# A nanobody against the methyltransferase EFM6

Our target is the protein-lysine N-methyltransferase EFM6, from Aspergillaceae: MPMERSVSPESDPDAPFKVSDSLAPPRIHKTAGTTATTFDGLLPEPLLLKEDLKNGCGGQLWPAGMVLAKYLLSQHSRDMSGKSVVELGAGGGLVGLAVARGCEVGVPLHITDQLPMFALMEDNIHLNHLGSTVVSSILNWGEPLPAHIPPKPDIILAADCVYFEPAFPLLIATLHDLLGPNSVCYFCYKRRRRADLRFMKMAKKAFDVQEIRDDPDAETYRRESLFLYTIRLKPTPNSQIPPNPARPAVAEAEKHTVHVPIKI

Here is our starting nanobody: ELQLVESGGGLVQAGGSLTVSCAASGFTLSEYYMHWSRQAPGKERELVATIIDDGDTGYADTVKGRFTISRDNAKNTLYLQMNSLKPEDTAMYYCARISIKGKRSTYWGQGTQVTVSG

This is the structural model for those sequences.
């Protein structure tokens, strides 16, 4: 087994599992897909995250989520008090759970993903004892928001949501549903392919997209093709023209969900 | 009244080609984001290809290089050209309009069956 008792040598007090695997084979924790992190001490207690490799890589902890979580914990831990939060594409819940533990935010904080990730989100909420603070929901991009999701949250979190080209317009549509005049989306992705630039082109056409420059680690992230943005509504209302009033009486579209492949 | 009517499905041998069509009425197709999705029995409906208002396209990895989404603005019709078909492509194929602003609703057609044998 990889015997780095931590994923990051400097930031790994793998506290609950590190003690249990001092000289014993580490057969319980890293091989079972559970990770512990404090983000270099930014969290008061380690965040524990179970990964689910059965459904591909969508439940793995990845660099865009770590970058976004660390940015919010270090730069915004106290200026989001009382603000409503919705996370898109939460996977295992890394960003939303980190924010719920380490930031002042409105309760409940909502983490969302599609059906295959729901059990993992629930497991990680329970594993961290955050059930009174965090609520998970199934949210499929491009579909109407579930009734209990705040419709214009103050804060939207999105990490590593850019990986499946046919879903780009659906993510844009969901961002349009969530962004109100006072909303900000904190958005982070790792650029892996040329197609990922197409999403950002679409987003800049639809929204006001600004690169985050006040992160002290920004140069390190740029070298690893990791980019942080804020996304807000544009000041002018010319981003989309509504469809004509048309009555959609013929469409029988209820009860079906279009699945986005789990990130590989 | 808004309508989307798919056609052109049928039985085709593995390795063959087929084009399915979606005739739109009640709106101008090129002003909206459009997509093709498919659903095999007992499976979830999955996105296959999208085309946005400026004509840019996106494809699922499972069909990229084999399928082409296109439109004919004069006929107000969306197409999916499917080449190198595999049995795994067997599904009901649906076209849909994606609403970007206003009330979130997706207008779907009734679908057209594509069956790939062999």
């Amino acid at each position: 087994m990889p015997m780095e008792r931590s994923v990051s040598p400097e930031s790994d007090p793998d506290a609950p599992f590190k003690v249990s695997d001092s000289l014993a084979p580490p057969r319980i924790h890293k091989t079972a897909g559970t990770t512990a992190t404090t983000f270099d001490g930014l969290l008061p207690e380690p965040l524990l995250l179970k990964e689910d490799l059965k459904n591909g890589c969508g439940g793995q902890l990845w660099p865009a989520g770590m970058v976004l979580a660390k940015y919010l914990l270090s730069q915004h831990s106290r200026d989001m008090s009382g603000k409503s939060v919705v996370e898109l594409g939460a996977g295992g819940g890394l960003v939303g759970l980190a924010v719920a533990r380490g930031c002042e935010v409105g309760v409940p904080l909502h983490i969302t993903d599609q059906l295959p990730m729901f059990a993992l989100m629930e497991d990680n909420i329970h594993l961290n004892h955050l059930g009174s603070t965090v609520v998970s929901s199934i949210l499929n991009w491009g579909e109407p928001l579930p009734a209990h999701i705040p419709p214009k949250p103050d804060i939207i979190l999105a990490a590593d949501c850019v990986y499946f080209e046919p879903a780009f317009p659906l993510l844009i549509a969901t961002l349009h549903d969530l962004l109100g005049p006072n909303s900000v989306c904190y958005f982070c992705y790792k650029r892996r392919r040329r197609a990922d630039l197409r999403f950002m082109k679409m987003a800049k056409k639809a929204f006001d997209v600004q690169e985050i420059r006040d992160d002290p680690d920004a140069e390190t992230y740029r070298r690893e093709s990791l980019f942080l943005y804020t996304i807000r509504l544009k000041p002018t209302p010319n981003s989309q023209i509504p469809p004509n009033p048309a009555r959609p009486a013929v469409a029988e579209a209820e009860k079906h969900t279009v699945h986005v492949p789990i990130k590989i | 009244e808004l309508q989307l009517v798919e056609s052109g499905g049928g039985l085709v041998q593995a390795g063959g080609s087929l084009t399915v069509s979606c005739a739109a009425s009640g709106f101008t197709l090129s002003e909206y984001y459009m997509h093709w999705s498919r659903q095999a029995p007992g499976k979830e409906r999955e996105l296959v290809a999208t085309i946005i208002d400026d004509g840019d396209t996106g494809y699922a990895d499972t069909v990229k290089g084999r399928f082409t989404i296109s439109r004919d603005n004069a006929k107000n019709t969306l197409y999916l050209q499917m080449n190198s078909l595999k049995p795994e492509d067997t599904a009901m194929y649906y076209c849909a309009r994606i609403s970007i602003k206003g009330k979130r609703s997706t207008y779907w057609g009734q679908g057209t069956q594509v069956t790939v044998s062999g």

The site centres on the target's helical residues from E165 to D177, flanked by a basic patch at R198, K201 and K205 and a loop around H256 and V258. Everything I say about binding is read from predicted structures, with no experiment behind it.

Each round makes replacements in the best design so far, which I call the reference. Edited positions always belong to the binder, and numbering runs sequentially along each chain, without an antibody scheme.

## CDR3 and the central helix

We begin with I to L at position 100, K to G at 101 and R to G at 104. I100 rests on target A173, and K101 grazes target S239 and I241. R104 lies against target G142 to P144 and A173, and forms a salt bridge with D177.

The variant ranks far lower, and we keep the start. The binder can no longer be placed reliably, so we have no new contacts to read. Losing the arginine's salt bridge is a plausible cause, though the replacements cannot be separated.

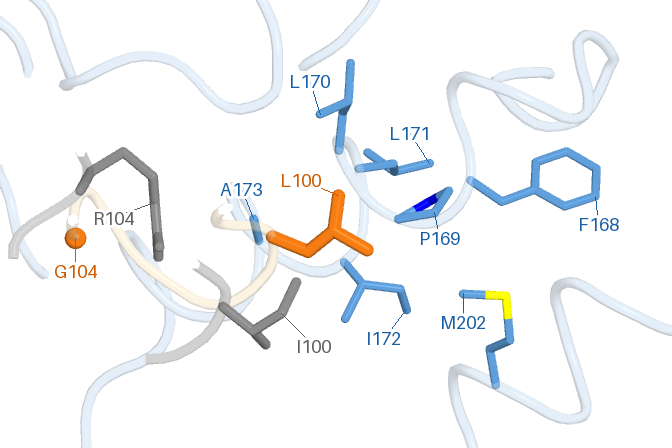
R to G at 104 and I to L at 100 are laid onto the earlier pose, old side chains gray and new ones orange, with target residues including P169, L170 and A173 in blue. Only one of the repeated predictions is pictured each time, with dashes for its possible hydrogen bonds; the text counts only contacts that most of the models share.

Round two tries S to G at position 105 and Y to I at 107. S105 has no lasting contact, and Y107 only brushes target A246 and P248.

Predicted affinity rises, and this becomes the reference. Neither new residue holds the target. Elsewhere, binder Y33 gains target I172 while binder R104 lets go of A173, but the contacts offer no clear explanation.

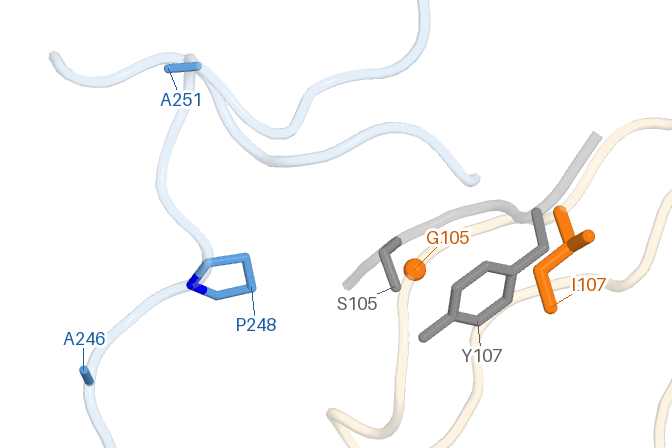
Y to I at 107 and S to G at 105 appear with target A246, P248 and A251.

Next come T to S at position 57, in CDR2, and I to T at 98. The T57 backbone hydrogen-bonds to target R198, and I98 sits against target P169 and L170.

This is a far poorer predicted binder, so we drop it. S57 keeps the backbone bond, whereas T98 keeps L170 but loses P169. A smaller, polar side chain probably suits this hydrophobic patch badly, although neither replacement is tested alone.

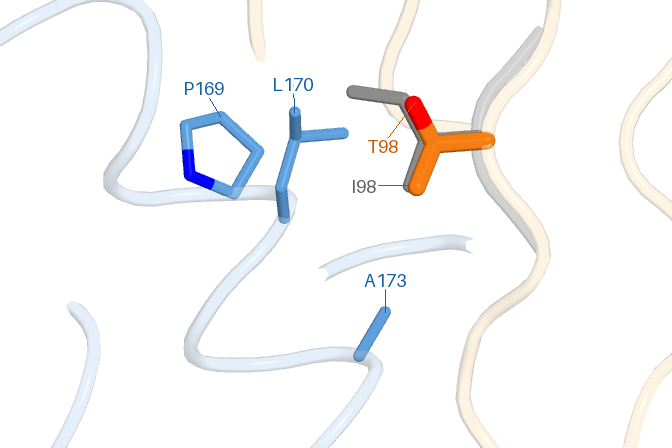
I to T at 98 is shown with target P169, L170 and A173.

Round four changes S to R at position 99, where the serine just reaches target A173.

The design ranks higher, and we carry it forward. R99 forms a salt bridge with target D177, hydrogen-bonds to the E143 backbone and leans on P144. Arginine's length and positive charge likely let it engage an acidic spot that serine cannot.

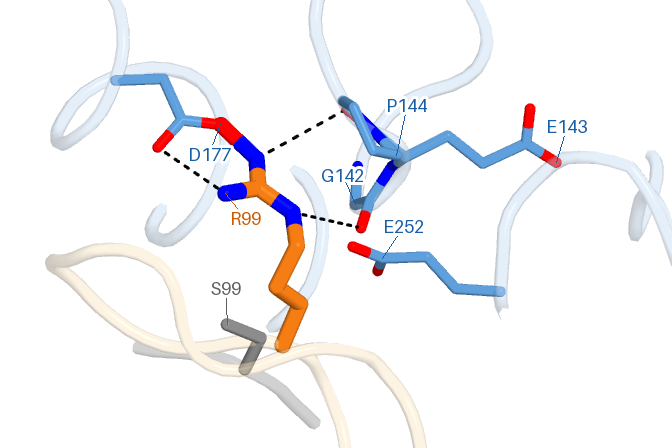
S to R at 99 appears with target E143, P144 and D177.

## CDR2 and the surface around target P166

Now take G to S at position 58, K to R at 103 and I back to Y at 107. G58 skims target E165 and P166, and the other two have no stable partner.

Predicted affinity falls, and the reference stands. S58 presses against E165 and P166, and the binder shifts, losing the Y59 backbone bond to target E165 and the D61 salt bridge to target R193. Crowding at 58 may contribute, but the CDR3 replacements could matter too.

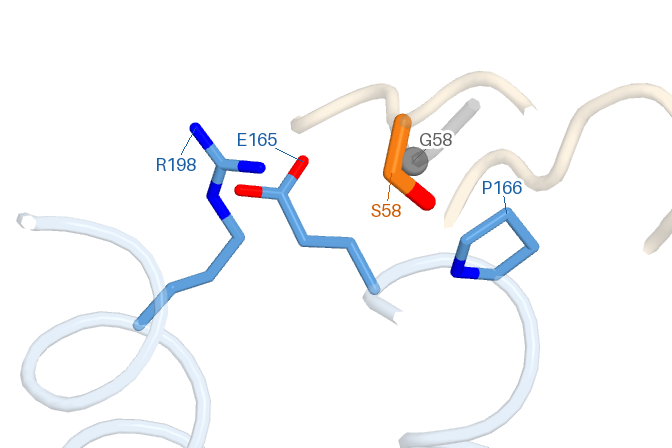
G to S at 58 is drawn with target E165, P166 and R198.

Round six combines I to F at position 52, D to Q at 53 and T to K at 106. I52 nestles against target P169 and M202, D53 pairs with target K205, and T106 grazes target G142 and E252.

It ranks lower and is set aside. F52 adds target F168 and R198, and K106 brushes L170 and V258, but Q53 loses the salt bridge and the pose moves. The larger ring may displace the binder, and the missing charge may add to the cost.

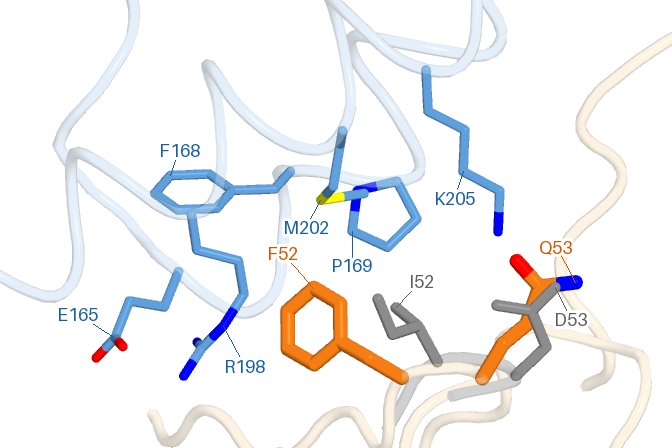
I to F at 52 and D to Q at 53 appear with target F168, P169, R198, M202 and K205.

What about G to A at position 58 alone, where glycine lightly touches target E165 and P166?

The ranking is about the same, so glycine stays. Alanine fits against both residues, but the Y59 and D61 interactions vanish again, as does a salt bridge from binder D56 to target K201. Added packing may offset those losses, which therefore cannot by themselves explain the serine round.

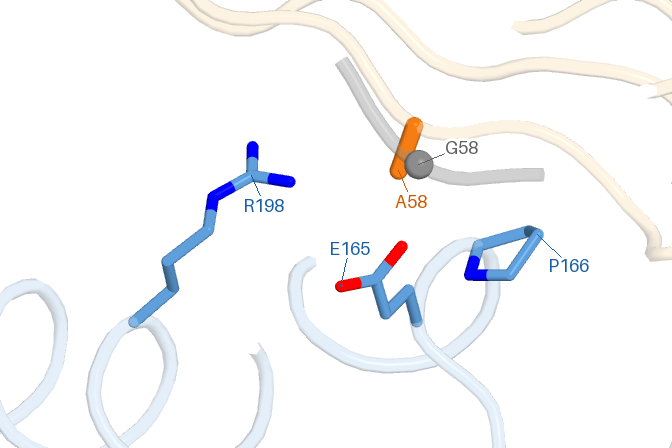
G to A at 58 is shown with target E165, P166 and R198.

## The rim of the interface

Round eight makes G to S at position 26, F to I at 27 and G to T at 105. The first two, in CDR1, have no regular target contact, and G105 skims target E252.

We get a poorer predicted binder and discard it. None of the new residues engages the target, so the contacts say little. A change in loop shape is one possibility.

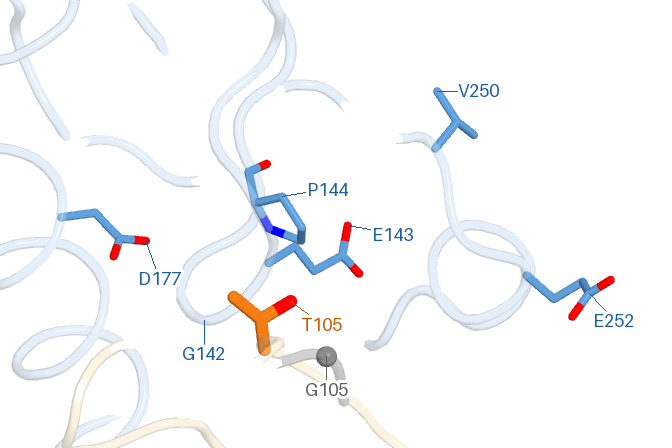
G to T at 105 appears with target P144, D177, V250 and E252.

Then we have G to D at position 102, where glycine has no consistent partner.

Predicted affinity is essentially unchanged, and we retain glycine. The aspartate only brushes target D177 and P248 to V250, perhaps too lightly to matter.

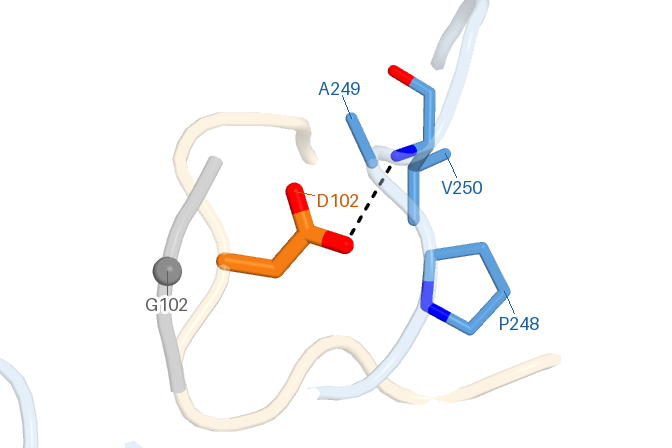
G to D at 102 is drawn with target P248, A249 and V250.

Round ten changes D to I at position 54, in CDR2. This aspartate makes only glancing contact with target K201 and K205.

Predicted affinity falls sharply, so D54 stays. The isoleucine still grazes K205, but binder D56 loses its salt bridge to K201. Charges attract at a distance, so I infer that D54 helps an acidic cluster face these lysines even with little direct contact.

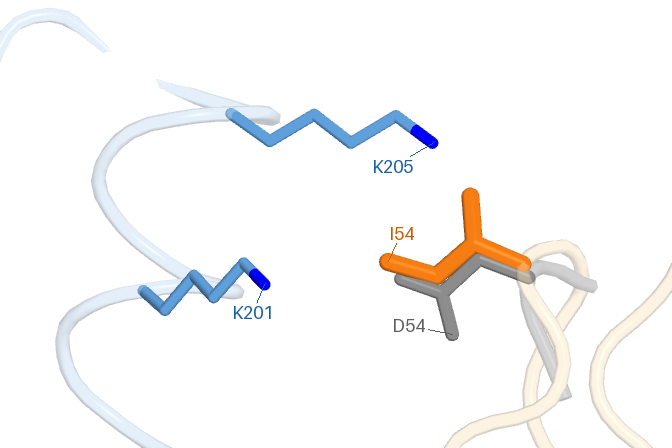
D to I at 54 appears with target K201 and K205.

## CDR3 and the target's C-terminal stretch

Round eleven brings K to R at position 103, R to G at 104 and T to Q at 106. K103 has no settled contact, and T106 grazes target G142 and E252. R104 by now has no salt bridge to D177 and sits near target R247, another positive charge.

This is a better predicted binder and our new reference. R103 brushes target P245, G104 has no partner, and Q106 skims A251, E252, E254 and H256. Relief of repulsion may help, although binder K101 now approaches target K152, and no replacement is isolated. Recall that round one also removes R104. One likely difference is that R99 now holds D177.

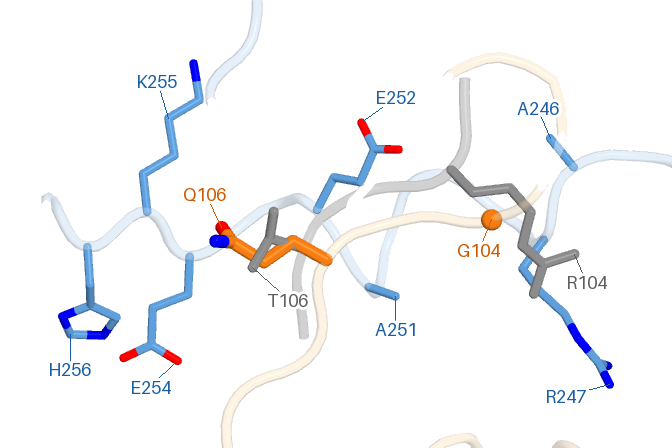
T to Q at 106 and R to G at 104 appear with target R247, A251, E252, E254 and H256.

Next are G to F at position 102 and G back to R at 104. G102 just reaches target N244, while G104 holds nothing.

The pair ranks lower, and both glycines stay. F102 merely brushes target P245, and R104 finds no stable partner. The loop may be giving up flexibility for little in return.

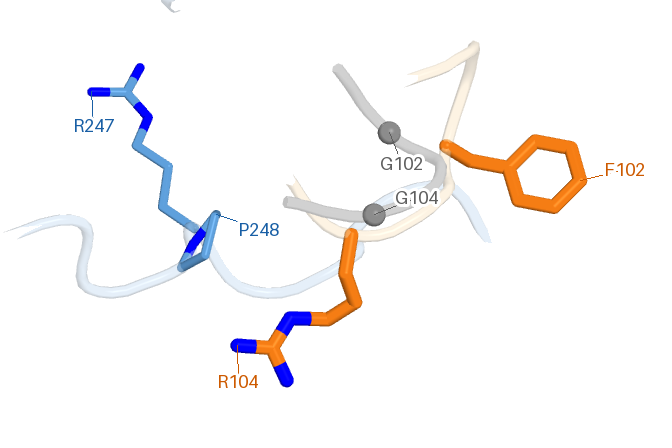
G to F at 102 and G to R at 104 are shown with target R247 and P248.

## The surface around target P169

Round thirteen pairs T to L at position 50 with R to F at 103. T50 lies against target P166 and P169, and R103 grazes target P245.

The design ranks far lower and is dropped. No dependable pose emerges. Leucine may be too bulky against those prolines, but I cannot exclude an effect of the phenylalanine.

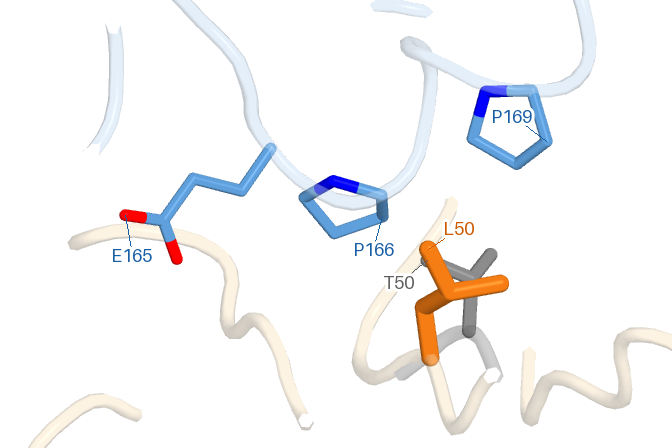
T to L at 50 is drawn with target E165, P166 and P169.

Now consider G to D at position 26 and Y to F at 33. G26 has no target partner, while Y33 covers target P169, I172 and M202.

Predicted affinity holds about level, and the reference stays. D26 makes no lasting contact, and F33 keeps P169 and I172 but loses M202. That suggests the ring matters more than its hydroxyl.

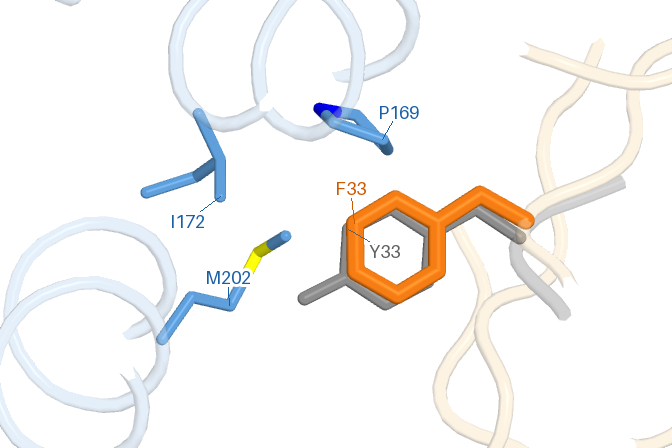
Y to F at 33 appears with target P169, I172 and M202.

## The whole interface

The best design comes from round eleven: ELQLVESGGGLVQAGGSLTVSCAASGFTLSEYYMHWSRQAPGKERELVATIIDDGDTGYADTVKGRFTISRDNAKNTLYLQMNSLKPEDTAMYYCARIRIKGRGGQIWGQGTQVTVSG

It carries S to R at 99, K to R at 103, R to G at 104, S to G at 105, T to Q at 106 and Y to I at 107. It ranks far higher than the start, with a confidently predicted interface.

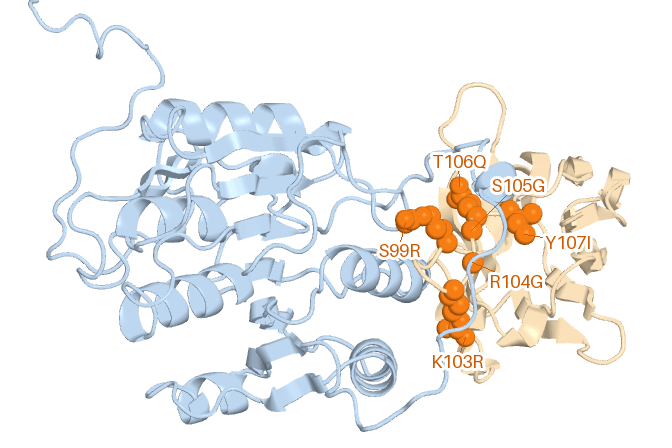
The final complex shows the target in pale blue and the binder in pale orange, with side chains that differ from the start as orange spheres.

So what does this target want? The predictions favor hydrophobic cover on its central helix: an aromatic ring at binder position 33, isoleucines at 52, 98 and 100, and a compact threonine at 50. They favor an arginine that reaches target D177, here from position 99, and aspartates at 53, 54 and 56 facing target K201 and K205.

The framework contributes modelled contacts too, though no round tests them. Binder R45, L47 and W108 gather around target V258, while binder D61 and K64 pair with target R193 and E165, respectively.

The predictions disfavor a hydrophobic residue in place of D54. With less certainty, because these replacements come in groups, they also argue against extra bulk at 50 or 52, a polar residue at 98, leaving target D177 without a partner, and placing positive charge beside target R247.